Substitutions in a nanobody directed at the 24 kDa subunit of respiratory-chain NADH dehydrogenase

The target was the 24 kDa subunit of respiratory-chain NADH dehydrogenase from Bacillota, or possibly one domain of it.

Target sequence: MDILVCIGSSCHLKGSRLVIQRLDELIKEKGLEQKLTLKGSFCMGQCANDGIAVKCQDQVYNLKPEGVDEFFENTILTKI

Starting nanobody, numbered sequentially rather than by an antibody scheme: QVQLQESGGGLVQAGGSLRLSCAVSGISVSILMMYWYRQAPGKQRELVAIILPRGNPEYADSAKGRFTISRDNTKNTVYLQMDNLKPEDTAVYYCNAFRGYDDYWGQGTQVTVSS

Folding the sequences together gives this model.
Amino acid sequence: MDILVCIGSSCHLKGSRLVIQRLDELIKEKGLEQKLTLKGSFCMGQCANDGIAVKCQDQVYNLKPEGVDEFFENTILTKI
Amino acid sequence: QVQLQESGGGLVQAGGSLRLSCAVSGISVSILMMYWYRQAPGKQRELVAIILPRGNPEYADSAKGRFTISRDNTKNTVYLQMDNLKPEDTAVYYCNAFRGYDDYWGQGTQVTVSS
């Protein structure tokens, strides 16, 4: 299952890096490297959002870095 | 101490190729998110390519199909292969690494593409 994190304009780049980093850590900690594929996606015009766009199974979620753990447990793990 | 050192820049004619290197010391590239940025005179720094520890590489639209980011864990080095270069690619190119809240930058390497 692919997880796409928006890597857009420079104004959100630090937030997207933190989201990507935490997702990668969780995938490794749970031993899910063969089931989950983490990708970046260049998304133009995402600066207006208050969080980081994350896409999974054609659904778009808006996350802050501190919300990644809940997202992983409540959304990602329920889909696999 | 983490250090990033870019090399491989220079003057090249349009349509030519260059390979940039980012040598990393003080930390393994295998655990880093690695990035290439560029900055042309008078413009904002822009992201060109990203490579994740386990993910596929991703490219900005301006680089897609012409540039290739790669990683050599044995040499602790990240590369940017730039093919079919255009005058618009003229910029200082920076490698960047990110871990935790720490952001590491090289000093940059100049790429100049003549028409």
């Amino acid at each position: 299952m692919d997880i796409l994190v928006c890597i857009g304009s420079s104004c959100h780049l630090k937030g997207s890096r933190l989201v990507i980093q935490r997702l990668d850590e969780l995938i490794k900690e749970k031993g899910l490297e063969q089931k989950l594929t983490l990708k970046g996606s260049f998304c133009m015009g995402q600066c207006a959002n208050d969080g980081i766009a994350v896409k999974c199974q054609d659904q778009v979620y808006n996350l802050k870095p501190e919300g990644v753990d809940e997202f992983f447990e409540n959304t990602i793990l329920t889909k696999i | 101490q983490v250090q990033l050192q870019e090399s491989g820049g220079g003057l090249v004619q349009a349509g030519g190729s260059l390979r940039l290197s980012c040598a990393v010391s003080g930390i393994s590239v295998s655990i880093l998110m690695m990035y290439w940025y560029r900055q042309a005179p008078g413009k904002q720094r822009e992201l060109v390519a990203i490579i994740l520890p386990r993910g596929n590489p991703e490219y900005a639209d301006s680089a897609k199909g012409r540039f290739t980011i790669s990683r050599d864990n044995t040499k602790n080095t990240v590369y940017l292969q730039m093919d079919n270069l255009k005058p618009e690619d003229t910029a200082v190119y920076y490698c960047n690494a990110f871990r935790g809240y720490d952001d590491y930058w090289g000093q940059g390497t100049q790429v100049t593409v003549s028409s």

None of these binders was made or assayed; all structures and effects on binding are computed predictions.

Step 1. With L52V, Y101W and D103M, predicted affinity fell sharply, and the starting nanobody remained the working design. The binder's Leu52, in CDR2, had rested against target residues Ile20, Leu38 and Lys39. In CDR3, Tyr101 had covered the target's Leu18, and Asp103 had formed a salt bridge with its Arg17. Valine is shorter than leucine, tryptophan is bulkier than tyrosine and methionine is uncharged, so any of these contacts could have suffered. The variant could not be placed reliably on the target.

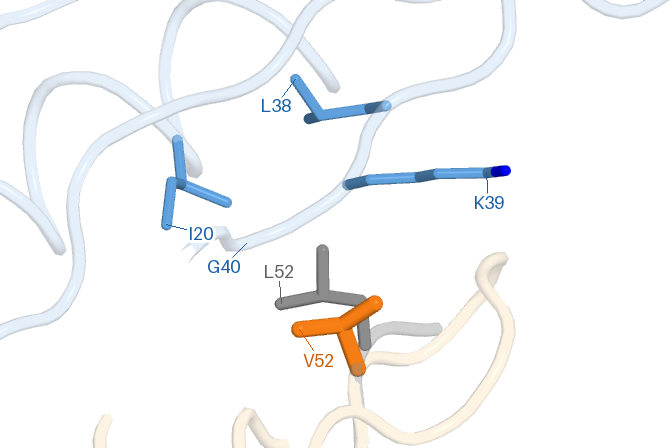
L52V beside target residues Ile20, Leu38, Lys39 and Gly40, with the old side chain gray, the new one orange and the target's residues blue. Each close-up shows one of several predicted models, with close polar atoms joined by dashes; the discussion ignores those that don't recur across predictions.

Step 2. Combining I50K, R99Q and Y101I was expected to reduce affinity greatly, and the variant was discarded. The binder's Ile50, in CDR2, had met the target's Ile7, a nonpolar contact that would probably accommodate a charged lysine poorly. In CDR3, Arg99 had only grazed the target's Gln21, while Tyr101 had lain against its Leu18. No dependable binding geometry emerged, and the three effects could not be separated.

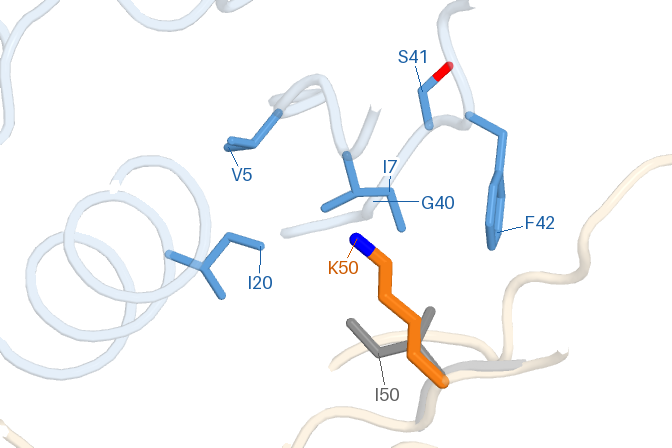
I50K, laid onto the earlier design's pose, near target residues Ile7, Ile20 and Phe42.

Step 3. Computed binding went down with R54D and G100V, so neither was kept. Arg54 in the binder's CDR2 had made a salt bridge and a backbone hydrogen bond with the target's Asp24, and had also touched its Glu33. An aspartate would plausibly be repelled by both acids. Valine, being less flexible than glycine, might also have disturbed the hydrogen bond from the backbone of CDR3 residue Gly100 to the target's Gln21. The new pose was too uncertain to confirm either idea.

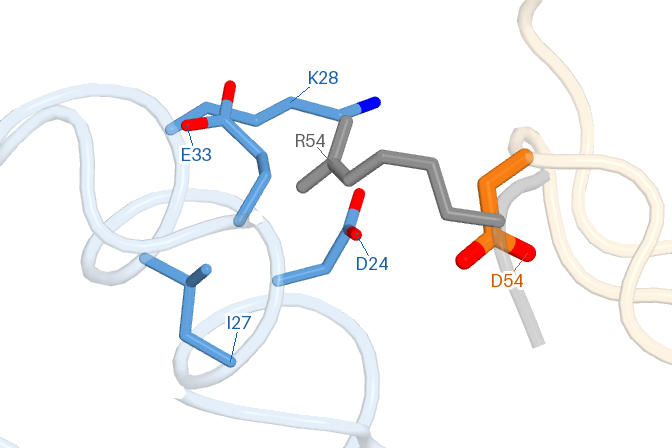
R54D with target residues Asp24, Ile27, Lys28 and Glu33.

Step 4. L52A alone lowered predicted affinity and was rejected. The binder's leucine had spanned the target's helical Ile20 and its strand residues Leu38 and Lys39. Although the variant's placement was unresolved, a single methyl group seemed unlikely to fill that space, suggesting that the position needed nonpolar bulk.

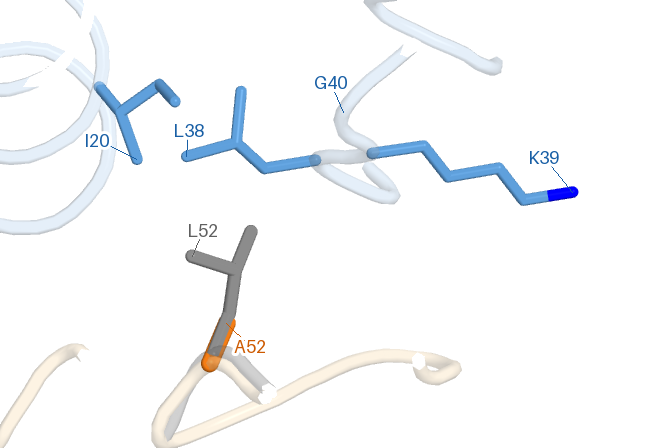
L52A, laid onto the earlier design's pose, facing target residues Ile20, Leu38 and Lys39.

Step 5. F98Y was expected to reduce affinity, and phenylalanine was retained. In the binder's CDR3, Phe98 had lain against the target's Arg17 and Leu18. Tyrosine adds only a hydroxyl, which may have been crowded or left without a hydrogen-bonding partner there. No trustworthy model of the complex was available to show which.

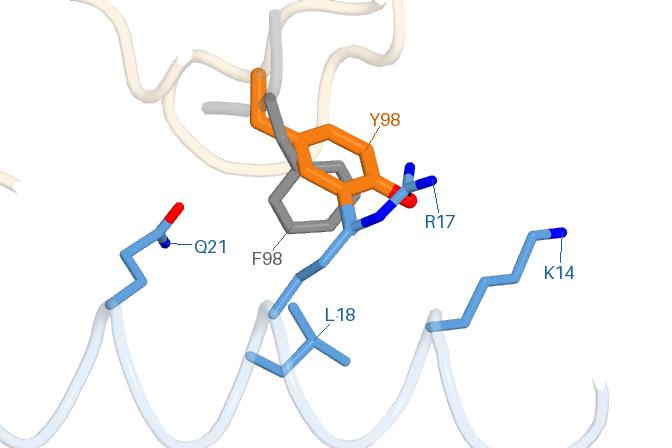
F98Y among target residues Lys14, Arg17, Leu18 and Gln21.

Step 6. Under M33N, computed binding declined, leaving the working design unchanged. Met33, in the binder's CDR1, had extended along the target helix, contacting Arg17, Ile20 and Gln21. The shorter asparagine perhaps lacked the reach to cover this surface, though its position could not be established.

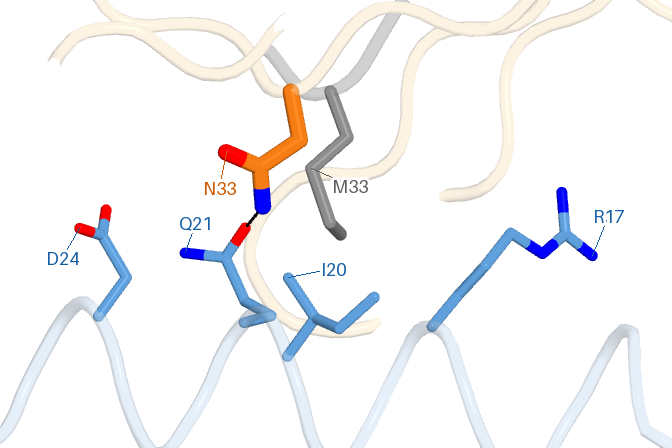
M33N next to target residues Arg17, Ile20 and Gln21.

Step 7. E58I left predicted affinity about the same and was not adopted. Glu58 in the binder's CDR2 had touched the target's Gly40 and Phe42, whereas isoleucine met its Lys39 in a shifted pose. The binder's Leu47, Ile50 and Leu52 lost contact with the target's Phe42, Ile7 and Ile20, respectively. The contacts did not explain why these losses cost so little.

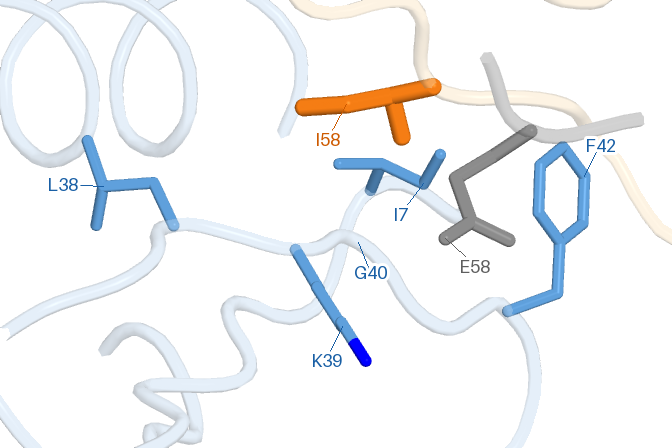
E58I with target residues Lys39, Gly40 and Phe42.

Step 8. Pairing E58I with G100N produced no appreciable change in computed binding, and the pair was set aside. The binder's Ile58 kept the contact with the target's Gly40 but not with its Phe42. Asn100 formed a hydrogen bond to the target's Gln21, as the glycine backbone had done, so glycine was apparently not essential. Elsewhere, the binder's Leu47, Ile50 and Arg54 parted from the target's Phe42, Ile7 and Glu33, respectively.

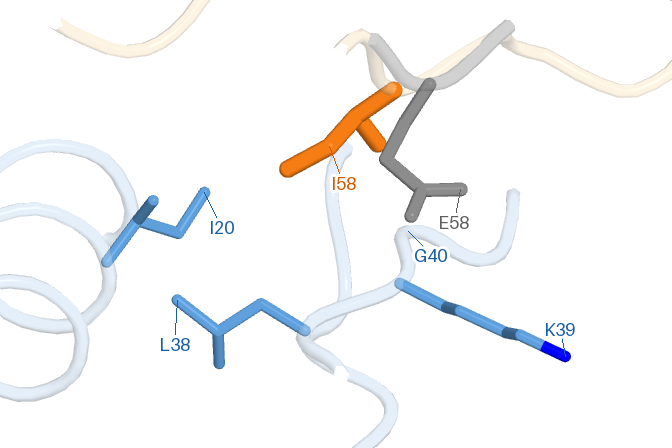
E58I near target residues Leu38, Lys39 and Gly40, with the old binder laid onto the new pose.

Step 9. After P53L and D103H, predicted affinity dropped steeply, and both were abandoned. The binder's Pro53, in CDR2, had made only marginal contact with the target's Asp24, while Asp103 had paired with its Arg17. Histidine offers no negative charge to an arginine, which was one likely cost, although replacing the proline could also have altered the loop. The variant had no well-defined pose.

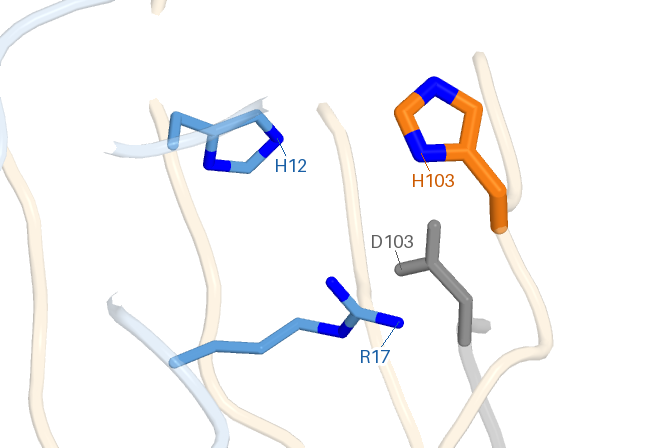
D103H beside target residues His12 and Arg17.

Step 10. Computed binding went down with R54K, which was not carried forward. Lysine preserved the positive charge with which the binder's Arg54 had engaged the target's Asp24, so that charge was evidently not sufficient. Its single amino group may have been unable to reproduce the arginine's additional bond to the Asp24 backbone, but the modelled complex was too uncertain to tell.

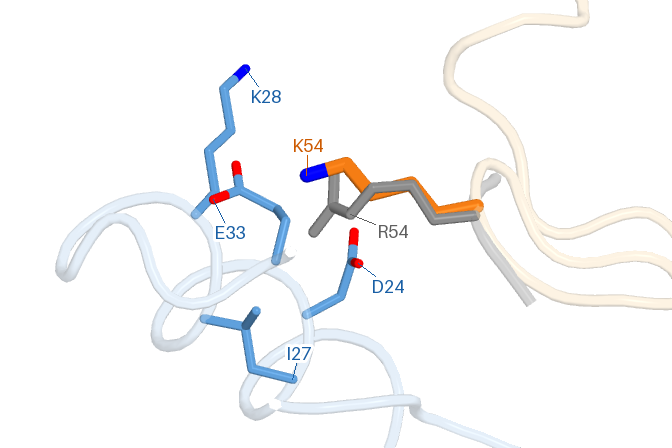
R54K with target residues Asp24, Ile27, Lys28 and Glu33.

Step 11. Y35W was expected to leave affinity essentially unchanged, and tyrosine stayed. In the binder's CDR1, Tyr35 had rested against the target's Arg17; the larger tryptophan kept this contact and also reached its Ile7. Meanwhile, the binder's framework residue Tyr37 gained a hydrogen bond to the target's His12 and lost contact with its Leu13. The gains and the loss may have offset one another.

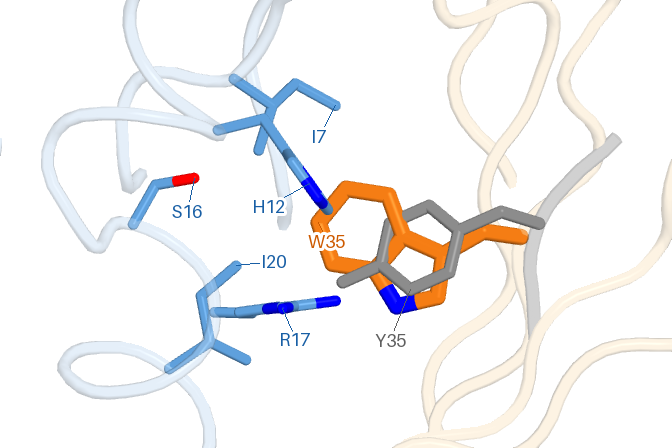
Y35W among target residues Ile7, His12 and Arg17.

Step 12. Predicted affinity held steady with Y59L, and the substitution was not taken up. Both tyrosine and leucine at this CDR2 position of the binder merely brushed the target's Phe42, consistent with a site at the margin of the interface.

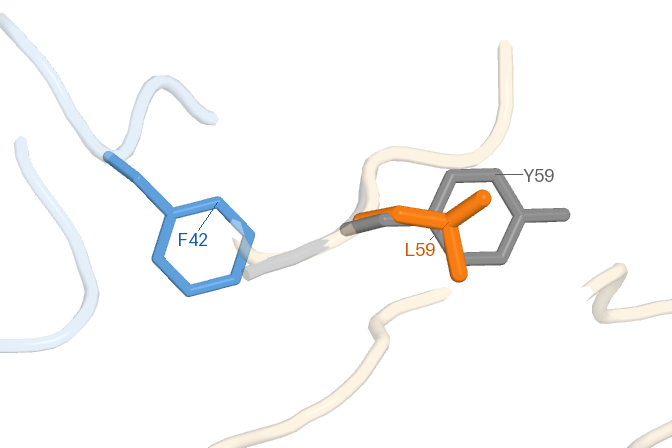
Y59L near the target's Phe42.

Step 13. L52K together with D103G sent computed binding far down, and the working design stood. The binder's Leu52 had occupied the surface formed by the target's Ile20, Leu38 and Lys39, where lysine would bring a charge close to two nonpolar residues and another lysine. Glycine at 103 removed the partner of the target's Arg17. Either could have accounted for the decline, and no reliable pose was found.

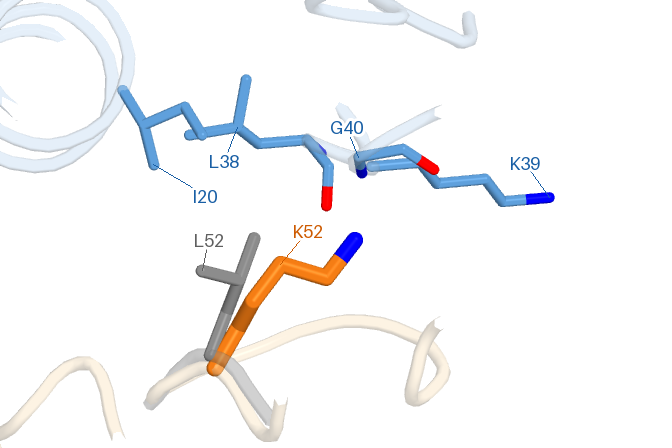
L52K, laid onto the earlier design's pose, facing target residues Ile20, Leu38 and Lys39.

Step 14. M33Y, R54Y and D103E were jointly expected to reduce affinity and were dropped. Rigid rings replaced the binder's Met33, which had followed the target helix from Arg17 to Gln21, and its Arg54, which had paired with the target's Asp24. Glutamate kept the charge of the binder's Asp103, but its extra length might have misaligned the salt bridge to the target's Arg17. With the binding geometry unresolved, no single cause could be assigned.

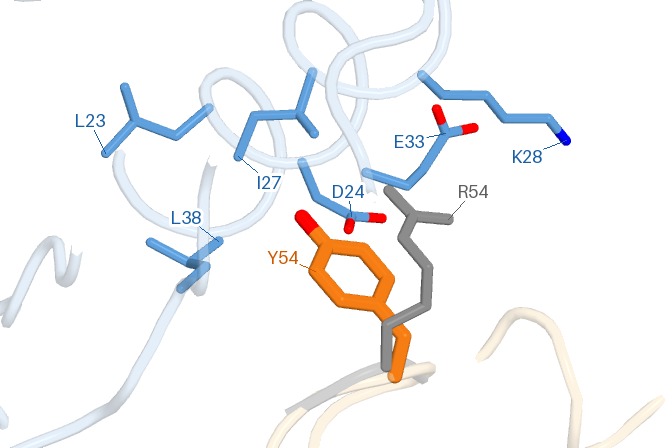
R54Y, laid onto the earlier design's pose, near target residues Asp24, Ile27, Lys28 and Glu33.

Step 15. With M33Q and Y101G, predicted affinity rose, and this variant became the working design. The binder's Gln33 kept methionine's contacts with the target's Arg17 and Ile20, gave up that with Gln21, and added a hydrogen bond to the Arg17 backbone. Glutamine is one carbon longer than the asparagine of step 6, which may have allowed it both to cover the helix and to bond with it. Gly101 only skimmed the target's Lys14, Leu18 and Gln21, so the tyrosine's contact with Leu18 appeared dispensable in this setting. Neither substitution could be credited separately.

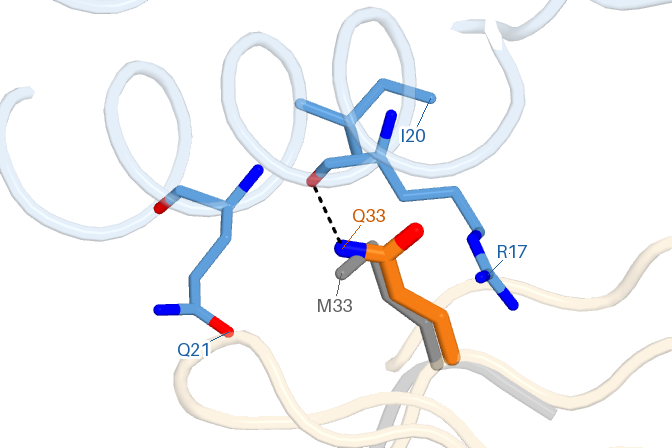
M33Q against target residues Arg17, Ile20 and Gln21.

Step 16. Adding R54F, E58Y and G101V caused a large fall in predicted affinity, and none was retained. Phenylalanine could not replace the salt bridge from the binder's Arg54 to the target's Asp24. Tyrosine at 58 brought a ring to where glutamate had met the target's Gly40 and Phe42, and valine at 101 added bulk near its Lys14, Leu18 and Gln21. Crowding was a possible cause, but the variant could not be positioned with any certainty.

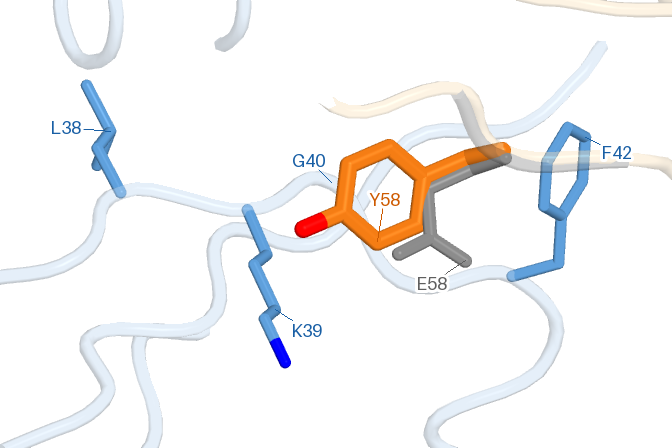
E58Y, laid onto the earlier design's pose, beside target residues Lys39, Gly40 and Phe42.

Step 17. R54Q was expected to enhance affinity, and it joined Gln33 and Gly101 in the working design. The binder's Arg54 had formed a salt bridge with the target's Asp24 and touched its Glu33, but had also pressed against the like-charged Lys28. Neutral glutamine made a hydrogen bond to Asp24 without this repulsion, and the binder's Asn56 gained one to the backbone of the target's Leu38. A patch bearing both charges thus seemed to favor an uncharged polar side chain, in keeping with the declines for variants carrying lysine, aspartate or aromatic rings there.

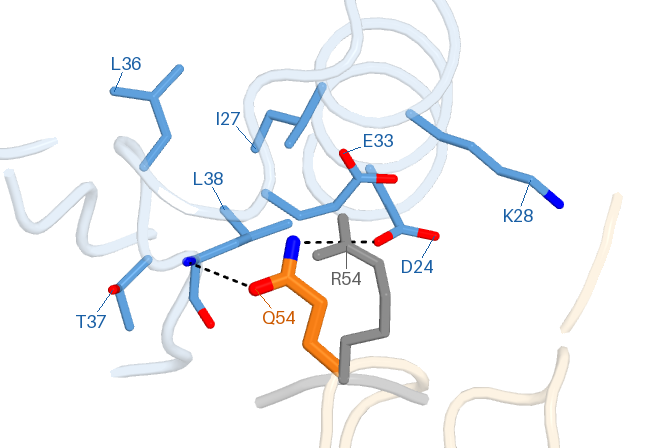
R54Q with target residues Asp24, Lys28, Glu33 and Leu38.

Step 18. Computed binding went down with N56T and G100R, and the working design was left as it stood. In the binder's CDR2, Thr56 lost asparagine's hydrogen bond to the backbone of the target's Leu38 and made only glancing contact with its Lys39. Arg100 kept the backbone bond to the target's Gln21, lay against that residue and added a salt bridge to its Glu25. The lost bond may have outweighed these additions, since exposed salt bridges often contribute little, but the two substitutions were not separated.

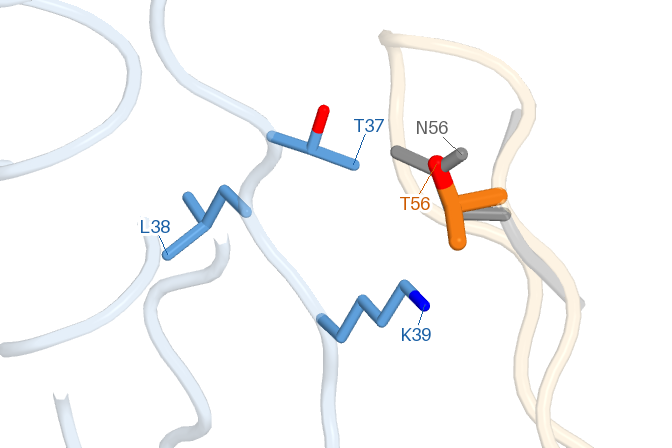
N56T beside target residues Thr37, Leu38 and Lys39.

Step 19. P53V, N56T and P57T together raised predicted affinity, and all three were kept. The binder's Val53, like proline, scarcely reached the target's Asp24, and neither residue at 57 made a consistent contact. This time Thr56 held the hydrogen bond to the backbone of the target's Leu38 and also rested against its Lys39. The binder's Gln54 exchanged its bond to the target's Asp24 for one to the Leu36 backbone, while Leu52 lost contact with the target's Leu38. Removing two prolines may have let CDR2 settle along the target strand, which could explain why Thr56 behaved differently than in step 18.

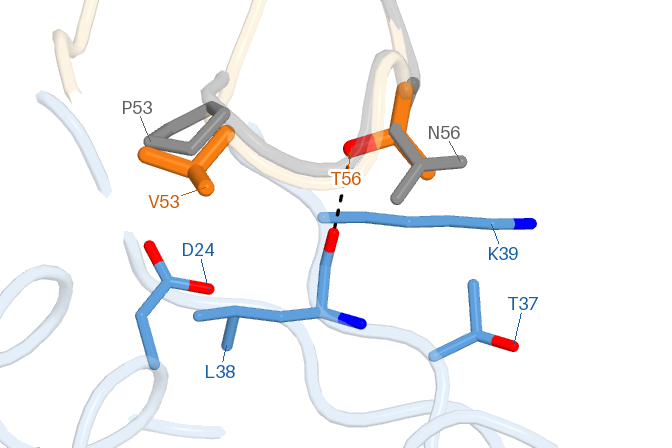
N56T and P53V with target residues Asp24, Thr37, Leu38 and Lys39.

The design from step 19 was the best overall, carrying M33Q, P53V, R54Q, N56T, P57T and Y101G. Its predicted affinity was far above that of the starting nanobody, although its modelled interface was only moderately certain.

Final nanobody: QVQLQESGGGLVQAGGSLRLSCAVSGISVSILQMYWYRQAPGKQRELVAIILVQGTTEYADSAKGRFTISRDNTKNTVYLQMDNLKPEDTAVYYCNAFRGGDDYWGQGTQVTVSS

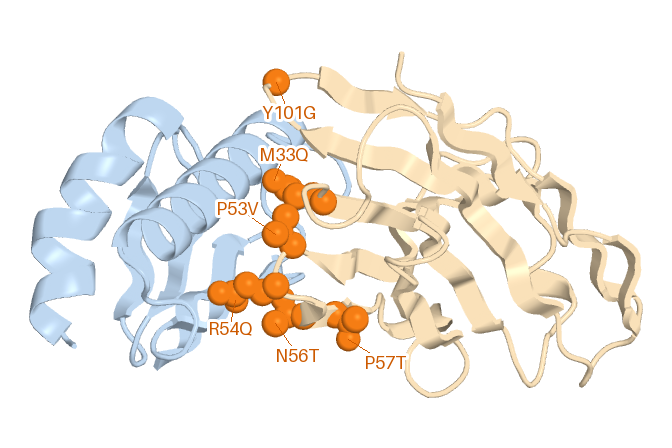
The final complex, with the target pale blue, the binder pale orange and the side chains that differ from the start as orange spheres.

The predictions favored a binder that surrounded the target's Arg17. Binder residues Tyr37 and Asn96 formed hydrogen bonds to it, Asp103 supplied a salt bridge, and Tyr35 and Phe98 lay against it. Along the same helix, the favored residue at binder position 33 was glutamine, long enough to touch the target's Ile20 and bond to the Arg17 backbone. The backbone of the binder's Gly100 held the target's Gln21, and glycine sufficed at 101.

On the adjoining surface, the predictions favored retaining the binder's nonpolar Leu47, Ile50 and Leu52 against the target's Ile7, Ile20, Lys39 and Phe42. They also favored neutral polar residues at binder positions 54 and 56, which in the final model bonded to the backbone of the target's Leu36 and Leu38, in a CDR2 without its two prolines. Tryptophan at 35, isoleucine at 58 and leucine at 59 were tolerated without computed benefit.

Single substitutions argued against shrinking the binder's Leu52 to alanine, adding a hydroxyl to Phe98, or placing asparagine at 33 or lysine at 54. Lysine at 50 or 52, aspartate or an aromatic ring at 54, and any replacement of Asp103 were also associated with lower predicted affinity, though only in combination with other substitutions.